# Substitutions in a minibinder against 8-oxo-dGTP diphosphatase

The target is an 8-oxo-dGTP diphosphatase from Actinomycetes, a type of enzyme that hydrolyses an oxidized nucleotide before it can enter DNA.

Target sequence: MRLVVGAAIVDDLRAPTRLLAARRSAPPALAGRWELPGGKVEPGESPQEGLHRELREELGVTARLGAEVVHPDGAWPLTPQLRMRVWWAVVDGEPQPLEDHDELRWLPRGQWSSVDWLPGDVALIAQLERS

The site is made mostly of loops, with contributions from strands and a helix. The binder is a helical protein of 91 residues.

Starting binder sequence: SAREREVAALSEELLALYALMEFLAGDDDDEGLTPTERRVKRRMRQIRREVDAIYRRFQAAPTLEEKRRIARDLAAKIDRENDRARRERAQ

Computed backbone of the complex, before any changes:
């Protein structure tokens, strides 16, 4: 079982009205599909340390993490081989698509499912909006 | 349509294998890598280029039968290389 981490970046941790989506630029199979920012936890990092590092690398921002969005099985399935742990987050500064992404988009509440999310994210995004 | 649903299912299967391939390829830089780890990383980059070229042929294939054939062969290729990479990283 392989673990990645992701951030549900919002405008406000208590009453989110917007969610940040990031469009993949590569590889060809993933390009044009949308995902939550994040990535692999490296050896010697906690999941939260890895998420902070990924957000600095991918978006150029510092994050404040809120609660983990807990799945009953401990992590959200993305593929048969990969699972993701997700935290709500707010960021300082304006996110920029620095690595792995070519567009960032703030989605207003009610429209969080309005982009072409990677298949593994679709159910998670729908659940986030209902929470 | 049934054709569109099947193409979407083939794409989803390939996406899952690609995602695992990206995960197993590891970090972007060579800092701290042993000579063996560098060799594996270079090979995975080469495999990625081959896989990307085949995926573009899958996207461009004009018939469902051609898409099925390409997708099956590509999935088998990625699966073999993911398994190899997993074994090599465990050593």
């Amino acid at each position: 079982m392989r673990l990645v981490v992701g951030a549900a970046i919002v405008d406000d941790l208590r009453a989110p009205t917007r969610l940040l989506a990031a469009r993949r630029s590569a590889p060809p199979a993933l390009a044009g599909r949308w995902e939550l920012p994040g990535g692999k936890v490296e050896p010697g990092e906690s999941p939260q340390e890895g998420l902070h590092r990924e957000l600095r690398e991918e978006l150029g921002v510092t994050a404040r993490l809120g609660a983990e969005v807990v799945h009953p099985d401990g992590a959200w399935p993305l593929t048969p081989q990969l699972r993701m742990r997700v935290w709500w987050a707010v960021v300082d500064g304006e996110p920029q698509p620095l690595e792995d992404h070519d567009e960032l988009r703030w989605l207003p509440r009610g429209q969080w499912s309005s982009v072409d999310w990677l298949p593994g994210d679709v159910a998670l995004i729908a659940q986030l909006e209902r929470s | 349509s049934a054709r569109e649903r099947e193409v979407a299912a083939l794409s989803e299967e390939l996406l899952a294998l690609y995602a695992l391939m990206e995960f197993l390829a590891g970090d972007d830089d060579d800092e701290g890598l042993t000579p063996t780890e560098r060799r594996v990383k270079r090979r995975m980059r080469q495999i990625r280029r081959e896989v990307d070229a085949i995926y573009r042929r899958f996207q461009a294939a004009p018939t469902l039968e051609e898409k099925r054939r390409i997708a099956r062969d590509l999935a088998a290729k990625i699966d073999r290389e993911n398994d190899r990479a997993r074994r090599e990283r465990a050593q």

On the target, one loop presents Pro27, Pro28, Ala29 and Leu30, and a second stretch runs from Thr79 to Leu82. Val4 and Pro119 add nonpolar surface, while Arg2, Arg33 and Lys40 carry positive charge.

All structures and outcomes here are computed predictions, not measurements. Substitutions are always in the binder, and each variant is built on and compared with the best design so far.

## 1. Glu12Asp

Glu12Asp is predicted to reduce affinity. In the starting design, Glu12 of binder helix 1 rests against target Pro119. Aspartate keeps the charge with one methylene less, which might shorten its reach, but the variant has no reliable pose in which to check this. The starting design stays.

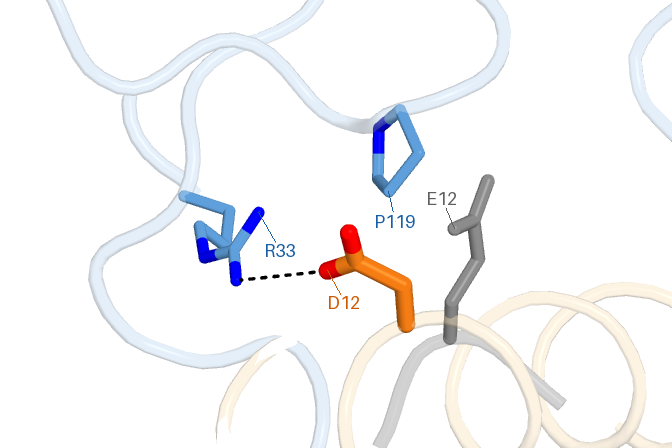
Glu12Asp near target Arg33 and Pro119, with the old side chain in gray, the new one in orange and target residues in blue. Throughout, dashed lines are the polar contacts of just the one model drawn; the text follows the consensus of the predictions, so the two can differ.

## 2. Glu12Asp, Ala16Ile and Leu20Met

With Glu12Asp, Ala16Ile and Leu20Met, the modelled interaction is severely undermined. The original residues touch target Pro119, Thr79 and Gln81, respectively, and the variant cannot be placed with confidence. The loss exceeds that of Glu12Asp alone, suggesting that the bulkier isoleucine, the longer methionine or both add to the cost.

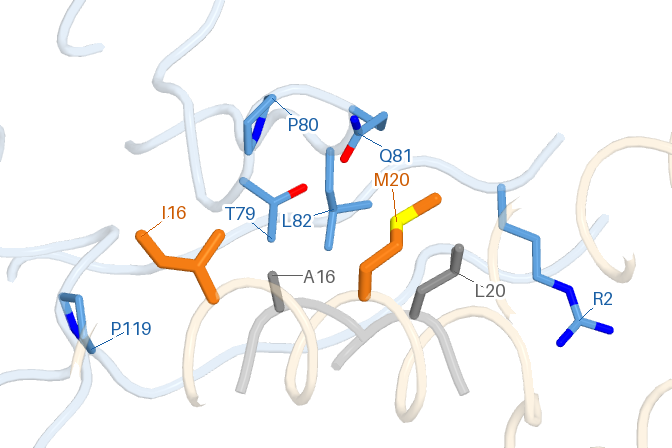
Leu20Met and Ala16Ile with target Arg2, Thr79 to Leu82, and Pro119.

## 3. Leu20Val and Phe23Glu

In the Leu20Val and Phe23Glu variant, predicted recognition of the target is far poorer. Binder Leu20 originally meets target Gln81, while Phe23 nestles among target Arg2, Val4, Lys40 and Leu82 and makes a backbone hydrogen bond to Lys40. No dependable pose emerges afterwards. A carboxylate probably substitutes badly for a ring among these aliphatic groups, although the valine may contribute.

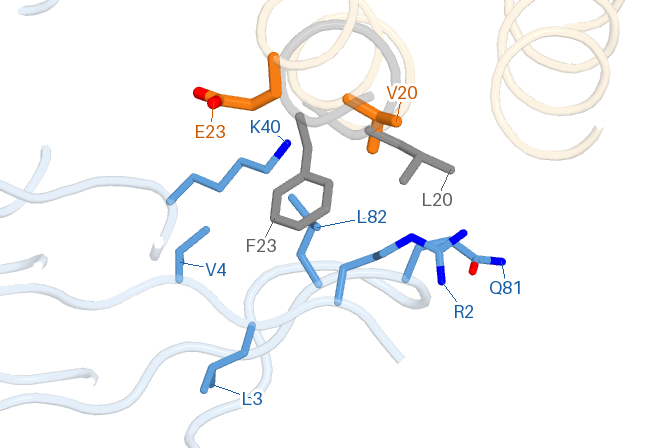
Phe23Glu and Leu20Val, laid onto the earlier pose, with target Arg2, Val4, Lys40, Gln81 and Leu82.

## 4. Phe23Met and Arg56Phe

Versus the best design so far, the Phe23Met and Arg56Phe variant is expected to be the weaker binder. Methionine keeps position 23 hydrophobic but lacks the flat ring that lay against target Val4 and Leu82. Arg56, on binder helix 2, originally touches target Pro28. The new pose is uncertain, and the two effects cannot be separated.

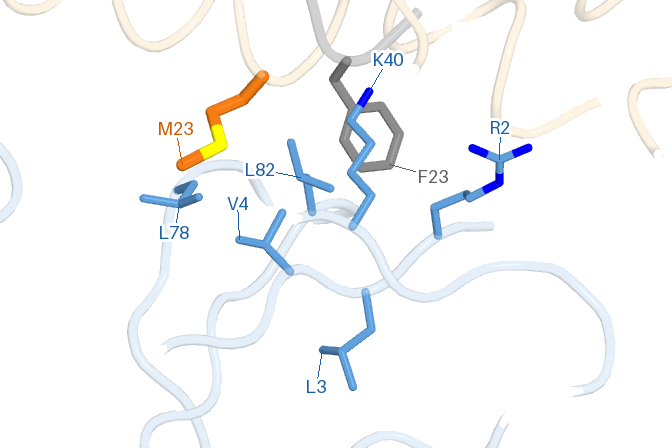
Phe23Met with target Arg2, Val4, Lys40, Leu78 and Leu82.

## 5. Glu22Arg

Per the model, Glu22Arg sharply lowers affinity. Binder Glu22 lies against target Pro27, and its replacement leaves no trustworthy pose. Reversed charge or extra length could be responsible, but the proline contact alone does not explain so large a loss.

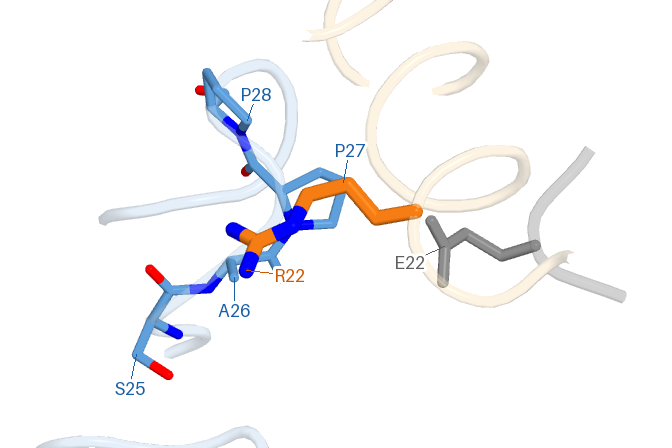
Glu22Arg, laid onto the earlier pose, beside target Ser25 to Pro28.

## 6. Leu15Ala and Ala19Val

Together, Leu15Ala and Ala19Val are predicted to enhance affinity greatly. Binder Leu15 spans target Ala29, Leu30 and Pro119, whereas alanine keeps only Pro119. One helical turn along, Ala19 merely grazes target Thr79 and Leu82, while valine packs against Leu30 and Thr79.

The pose shifts: binder Tyr18 gains target Leu30, binder Ala16 leaves target Thr79, and binder Arg86 no longer sits close to the like charge of target Arg2. Moving bulk from position 15 to 19 plausibly seats the helix better, though neither substitution is tested alone. Both are carried forward.

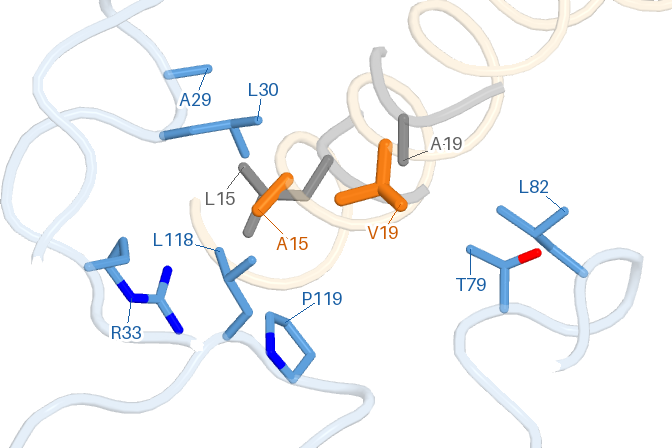
Leu15Ala and Ala19Val with target Ala29, Leu30, Thr79, Leu82 and Pro119.

## 7. Glu12Asp

With Glu12Asp on this background, the modelled interaction is reinforced. In the shifted pose, binder Glu12 forms a salt bridge with target Arg33 and touches Pro119, but also lies near target Asp116. Aspartate keeps both contacts without approaching that negative charge, which probably relieves repulsion.

The same substitution is unfavorable in variant 1, so its value appears to depend on how the helix sits. Asp12 joins the best design so far.

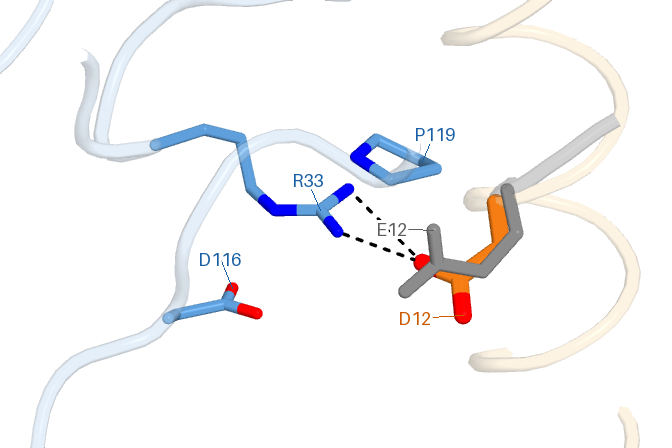
Glu12Asp with target Arg33, Asp116 and Pro119.

## 8. Ala16Glu, Val51Ser and Arg89Leu

With Ala16Glu, Val51Ser and Arg89Leu, predicted recognition is better. Binder Ala16 has no consistent partner, whereas glutamate reaches target Thr79 and Pro80. Binder Glu22 also settles against target Pro27. Positions 51 and 89 make no lasting target contact before or after, so the new packing at 16 is the most visible explanation, but it is not isolated. All three are carried forward.

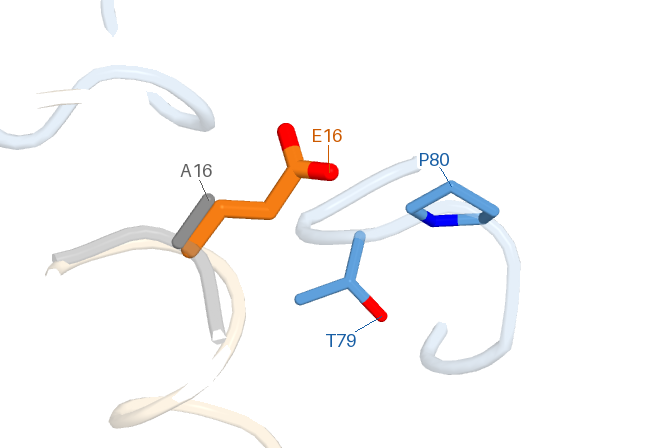
Ala16Glu beside target Thr79 and Pro80.

## 9. Asp12Asn and Tyr55Lys

Against the best design so far, the Asp12Asn and Tyr55Lys variant is expected to bind much more weakly. Neutral Asn12 reduces the salt bridge with target Arg33 to a hydrogen bond, while still touching Pro119. Binder Tyr55 covers target Pro28 and Ala29, but lysine holds only Ala29. Both losses may matter, and a new contact between binder Val19 and target Leu118 does not compensate.

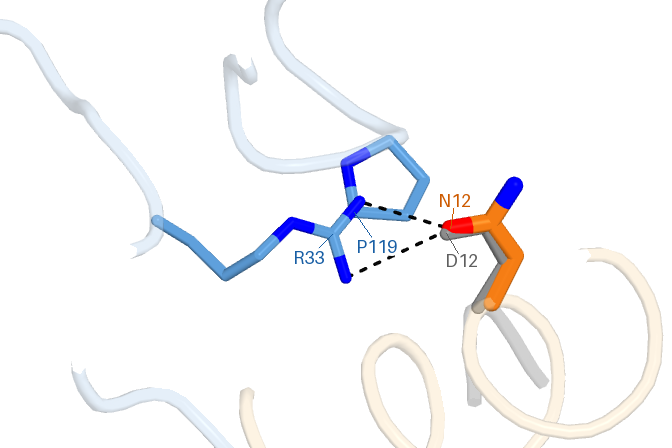
Asp12Asn beside target Arg33 and Pro119.

## 10. Asp12Gln, Phe23Gln and Asp52Val

Per the model, combining Asp12Gln, Phe23Gln and Asp52Val greatly lowers affinity. The binder gives up the charge that pairs with target Arg33, the ring that now contacts target Met1, Arg2, Val4, Lys40 and Leu82, and the aspartate lying on target Pro28. No reliable pose remains. The result fits a need for Phe23 without singling it out.

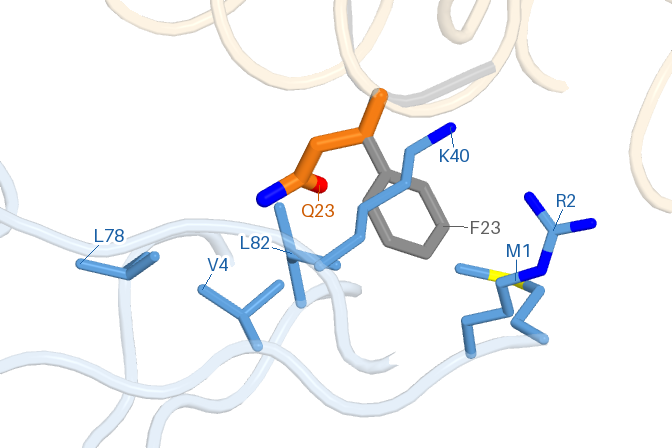
Phe23Gln, laid onto the earlier pose, with target Met1, Arg2, Val4, Lys40 and Leu82.

## 11. Tyr55Trp

Tyr55Trp is predicted to be affinity-neutral. Both aromatic side chains cover target Pro28 and Ala29. Ring faces generally pack well against proline, and tyrosine seems large enough for this small patch. Tyr55 is retained.

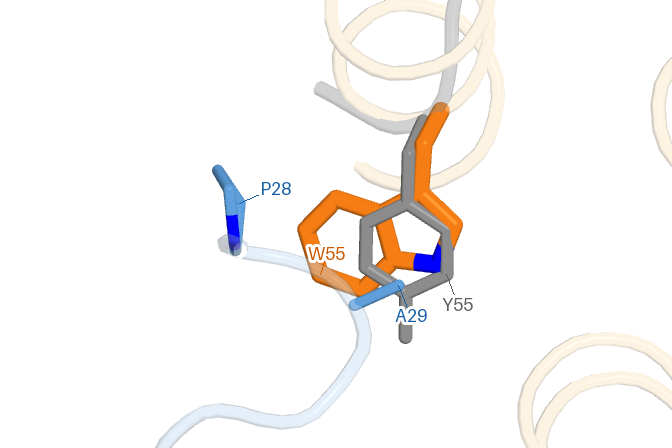
Tyr55Trp beside target Pro28 and Ala29.

## 12. Asp12Glu and Tyr55Met

With Asp12Glu and Tyr55Met, the computed interaction is undermined. Glu12 preserves the contacts with target Arg33 and Pro119, and Met55 those with target Pro28 and Ala29. Binder Ala15 even gains target Arg33, and binder Gln59 hydrogen-bonds to the backbone of target Pro28. These contacts do not explain the decline, though it agrees with the preference for aspartate in variant 7, and losing the ring may also count.

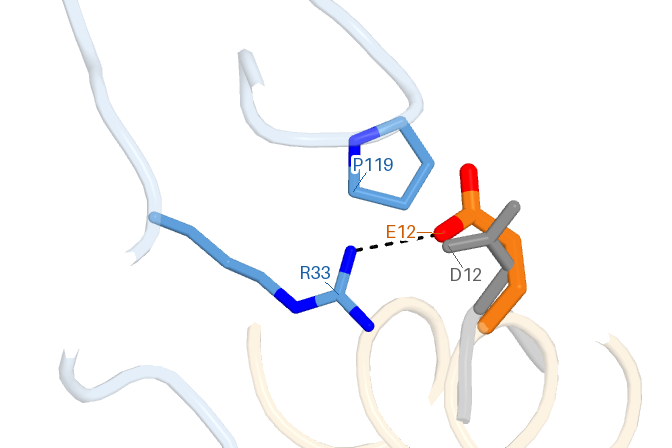
Asp12Glu with target Arg33 and Pro119.

## 13. Arg86Met

In the Arg86Met variant, predicted recognition is essentially intact. Arg86, on binder helix 3, touches target Gln81, and methionine touches both Gln81 and Arg2. Meanwhile, binder Phe23 loses its backbone hydrogen bond to target Lys40. These differences may be minor or may cancel, and the substitution is not adopted.

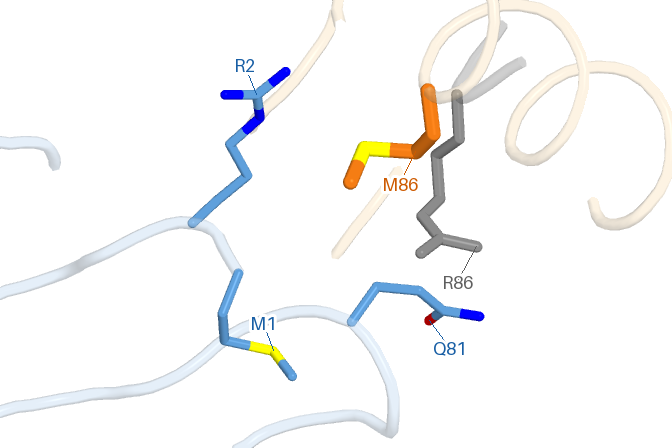
Arg86Met with target Met1, Arg2 and Gln81.

## 14. Ser11Asn and Glu16Asp

Versus the best design so far, the Ser11Asn and Glu16Asp variant is predicted to be by far the weaker binder. The pose shifts, and position 16 trades packing against target Thr79 and Pro80 for a salt bridge with target Lys40. Asn11 only brushes target Gln81, where serine had no regular partner, and binder Asp52 leaves target Pro28. The new salt bridge apparently cannot repay the rearrangement, which either substitution might cause.

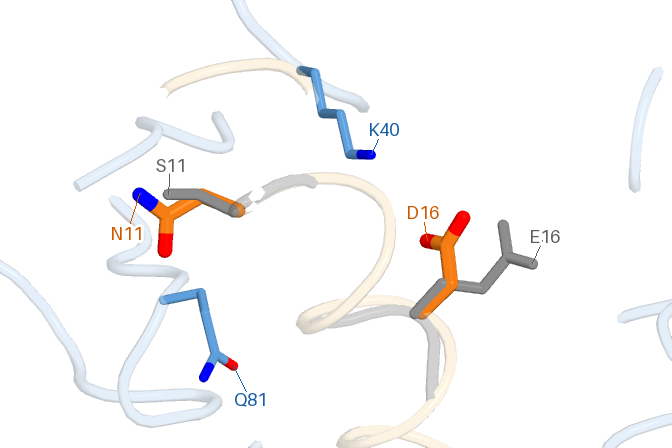
Glu16Asp and Ser11Asn with target Lys40 and Gln81, the old binder laid onto the new pose.

## 15. Tyr55Arg and Arg86Thr

Per the model, Tyr55Arg with Arg86Thr lowers affinity steeply. Arg55 still meets target Pro28 and Ala29 and adds a hydrogen bond to the Pro28 backbone, while Thr86 scarcely reaches target Gln81. Elsewhere, binder Glu16 loses target Thr79 and Pro80, and binder Tyr18 loses target Pro27. Taken with variant 9, this suggests that a flexible cation suits position 55 poorly, although both cases include a second substitution.

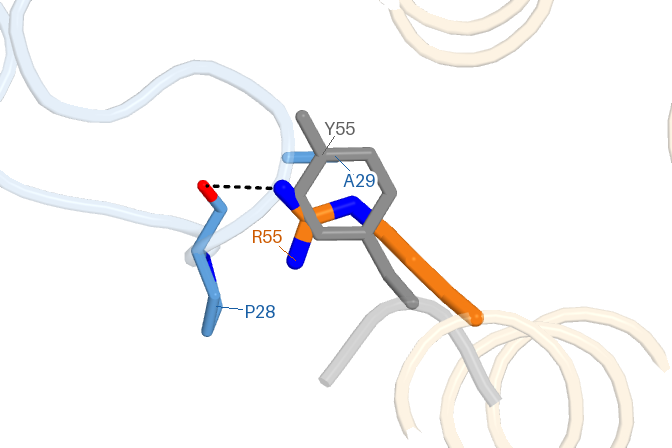
Tyr55Arg beside target Pro28 and Ala29.

## 16. Asp12Leu, Leu20Asn and Arg56Phe

The combination of Asp12Leu, Leu20Asn and Arg56Phe is predicted to reduce affinity. Leu12 keeps target Pro119 but cannot form the salt bridge with Arg33. Asn20 exchanges packing against target Gln81 for hydrogen bonds to Thr79 and Gln81 and packing against Thr79. Phe56, like arginine, touches target Pro28.

Binder Ala15 also switches from target Pro119 to Arg33, and binder Glu16 loses target Pro80. The missing charge pair is one plausible cause among several.

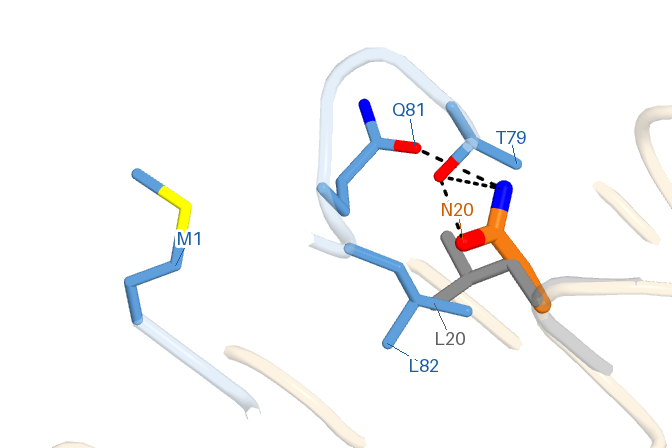
Leu20Asn with target Met1, Thr79, Gln81 and Leu82.

## 17. Tyr55Phe and Arg86Pro

With Tyr55Phe and Arg86Pro, the modelled interaction is largely undisturbed. Phe55 covers target Pro28 and Ala29 as tyrosine does, suggesting that the hydroxyl is dispensable. Position 86 moves from target Gln81 to Arg2. Proline usually strains a helix, but may be tolerated so near the binder's end. Neither substitution is kept.

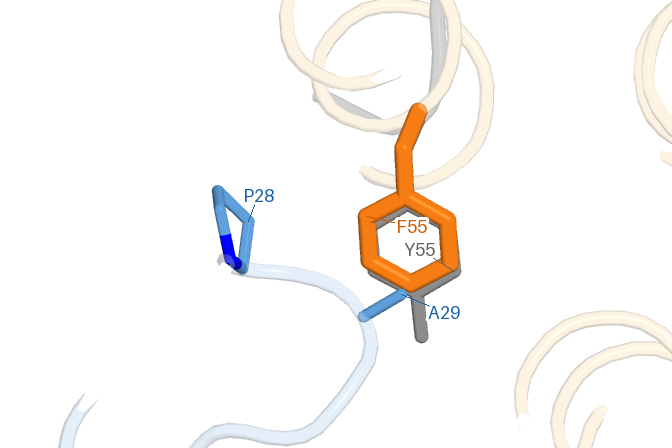
Tyr55Phe beside target Pro28 and Ala29.

## 18. Tyr55Phe and Arg86Asp

The Tyr55Phe and Arg86Asp variant is expected to bind about as well as the best design so far. Phe55 again preserves the contacts with target Pro28 and Ala29. Asp86 replaces the target Gln81 contact with a salt bridge to Arg2, while binder Glu16 loses target Pro80. The added charge pair brings no evident net benefit, and the variant is not adopted.

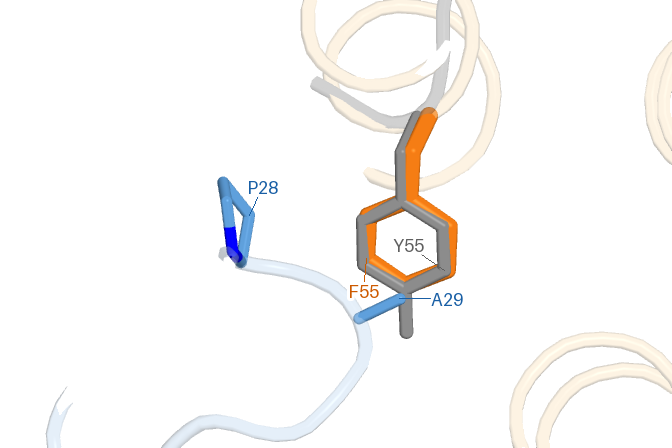
Tyr55Phe with target Pro28 and Ala29.

## The best design overall

Variant 8 ranks best and is predicted to bind far better than the start. It carries Glu12Asp, Leu15Ala, Ala16Glu, Ala19Val, Val51Ser and Arg89Leu, and its interface is modelled with confidence.

Final binder sequence: SAREREVAALSDELAELYVLMEFLAGDDDDEGLTPTERRVKRRMRQIRRESDAIYRRFQAAPTLEEKRRIARDLAAKIDRENDRARRELAQ

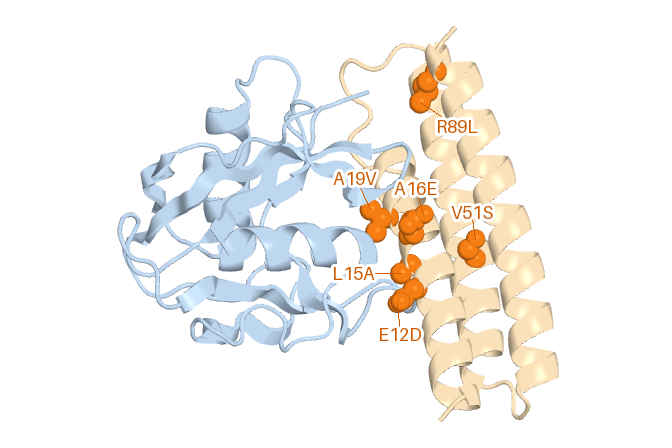
The final complex, with the target in pale blue, the binder in pale orange and side chains that differ from the start as orange spheres.

## What this target wants from a binder

The predictions favor an interface carried mainly by binder helix 1. At its center, a small Ala15 against target Pro119 is paired with a branched Val19 against target Leu30 and Thr79. Once the helix sits this way, position 12 prefers aspartate, which reaches target Arg33 while staying clear of Asp116.

Along the same helix, the favored design has Glu16 on target Thr79 and Pro80, Tyr18 on target Pro27, Ala29 and Leu30, Leu20 on target Gln81, and Glu22 on target Pro27. Phe23 fills the patch around target Val4 and Leu82. Every variant replacing it ranks lower, though each carries other substitutions too.

On binder helix 2, the predictions favor an aromatic ring at 55 over target Pro28 and Ala29, with tyrosine, phenylalanine and tryptophan about equal. Binder position 86 accepts quite different side chains.

In the binder, the predictions argue against arginine at 22 and, less directly, against removing the charge at 12, shortening Glu16 to aspartate, or losing the rings at 23 and 55. They also give little reason to add a hydrogen bond or salt bridge at the expense of existing packing.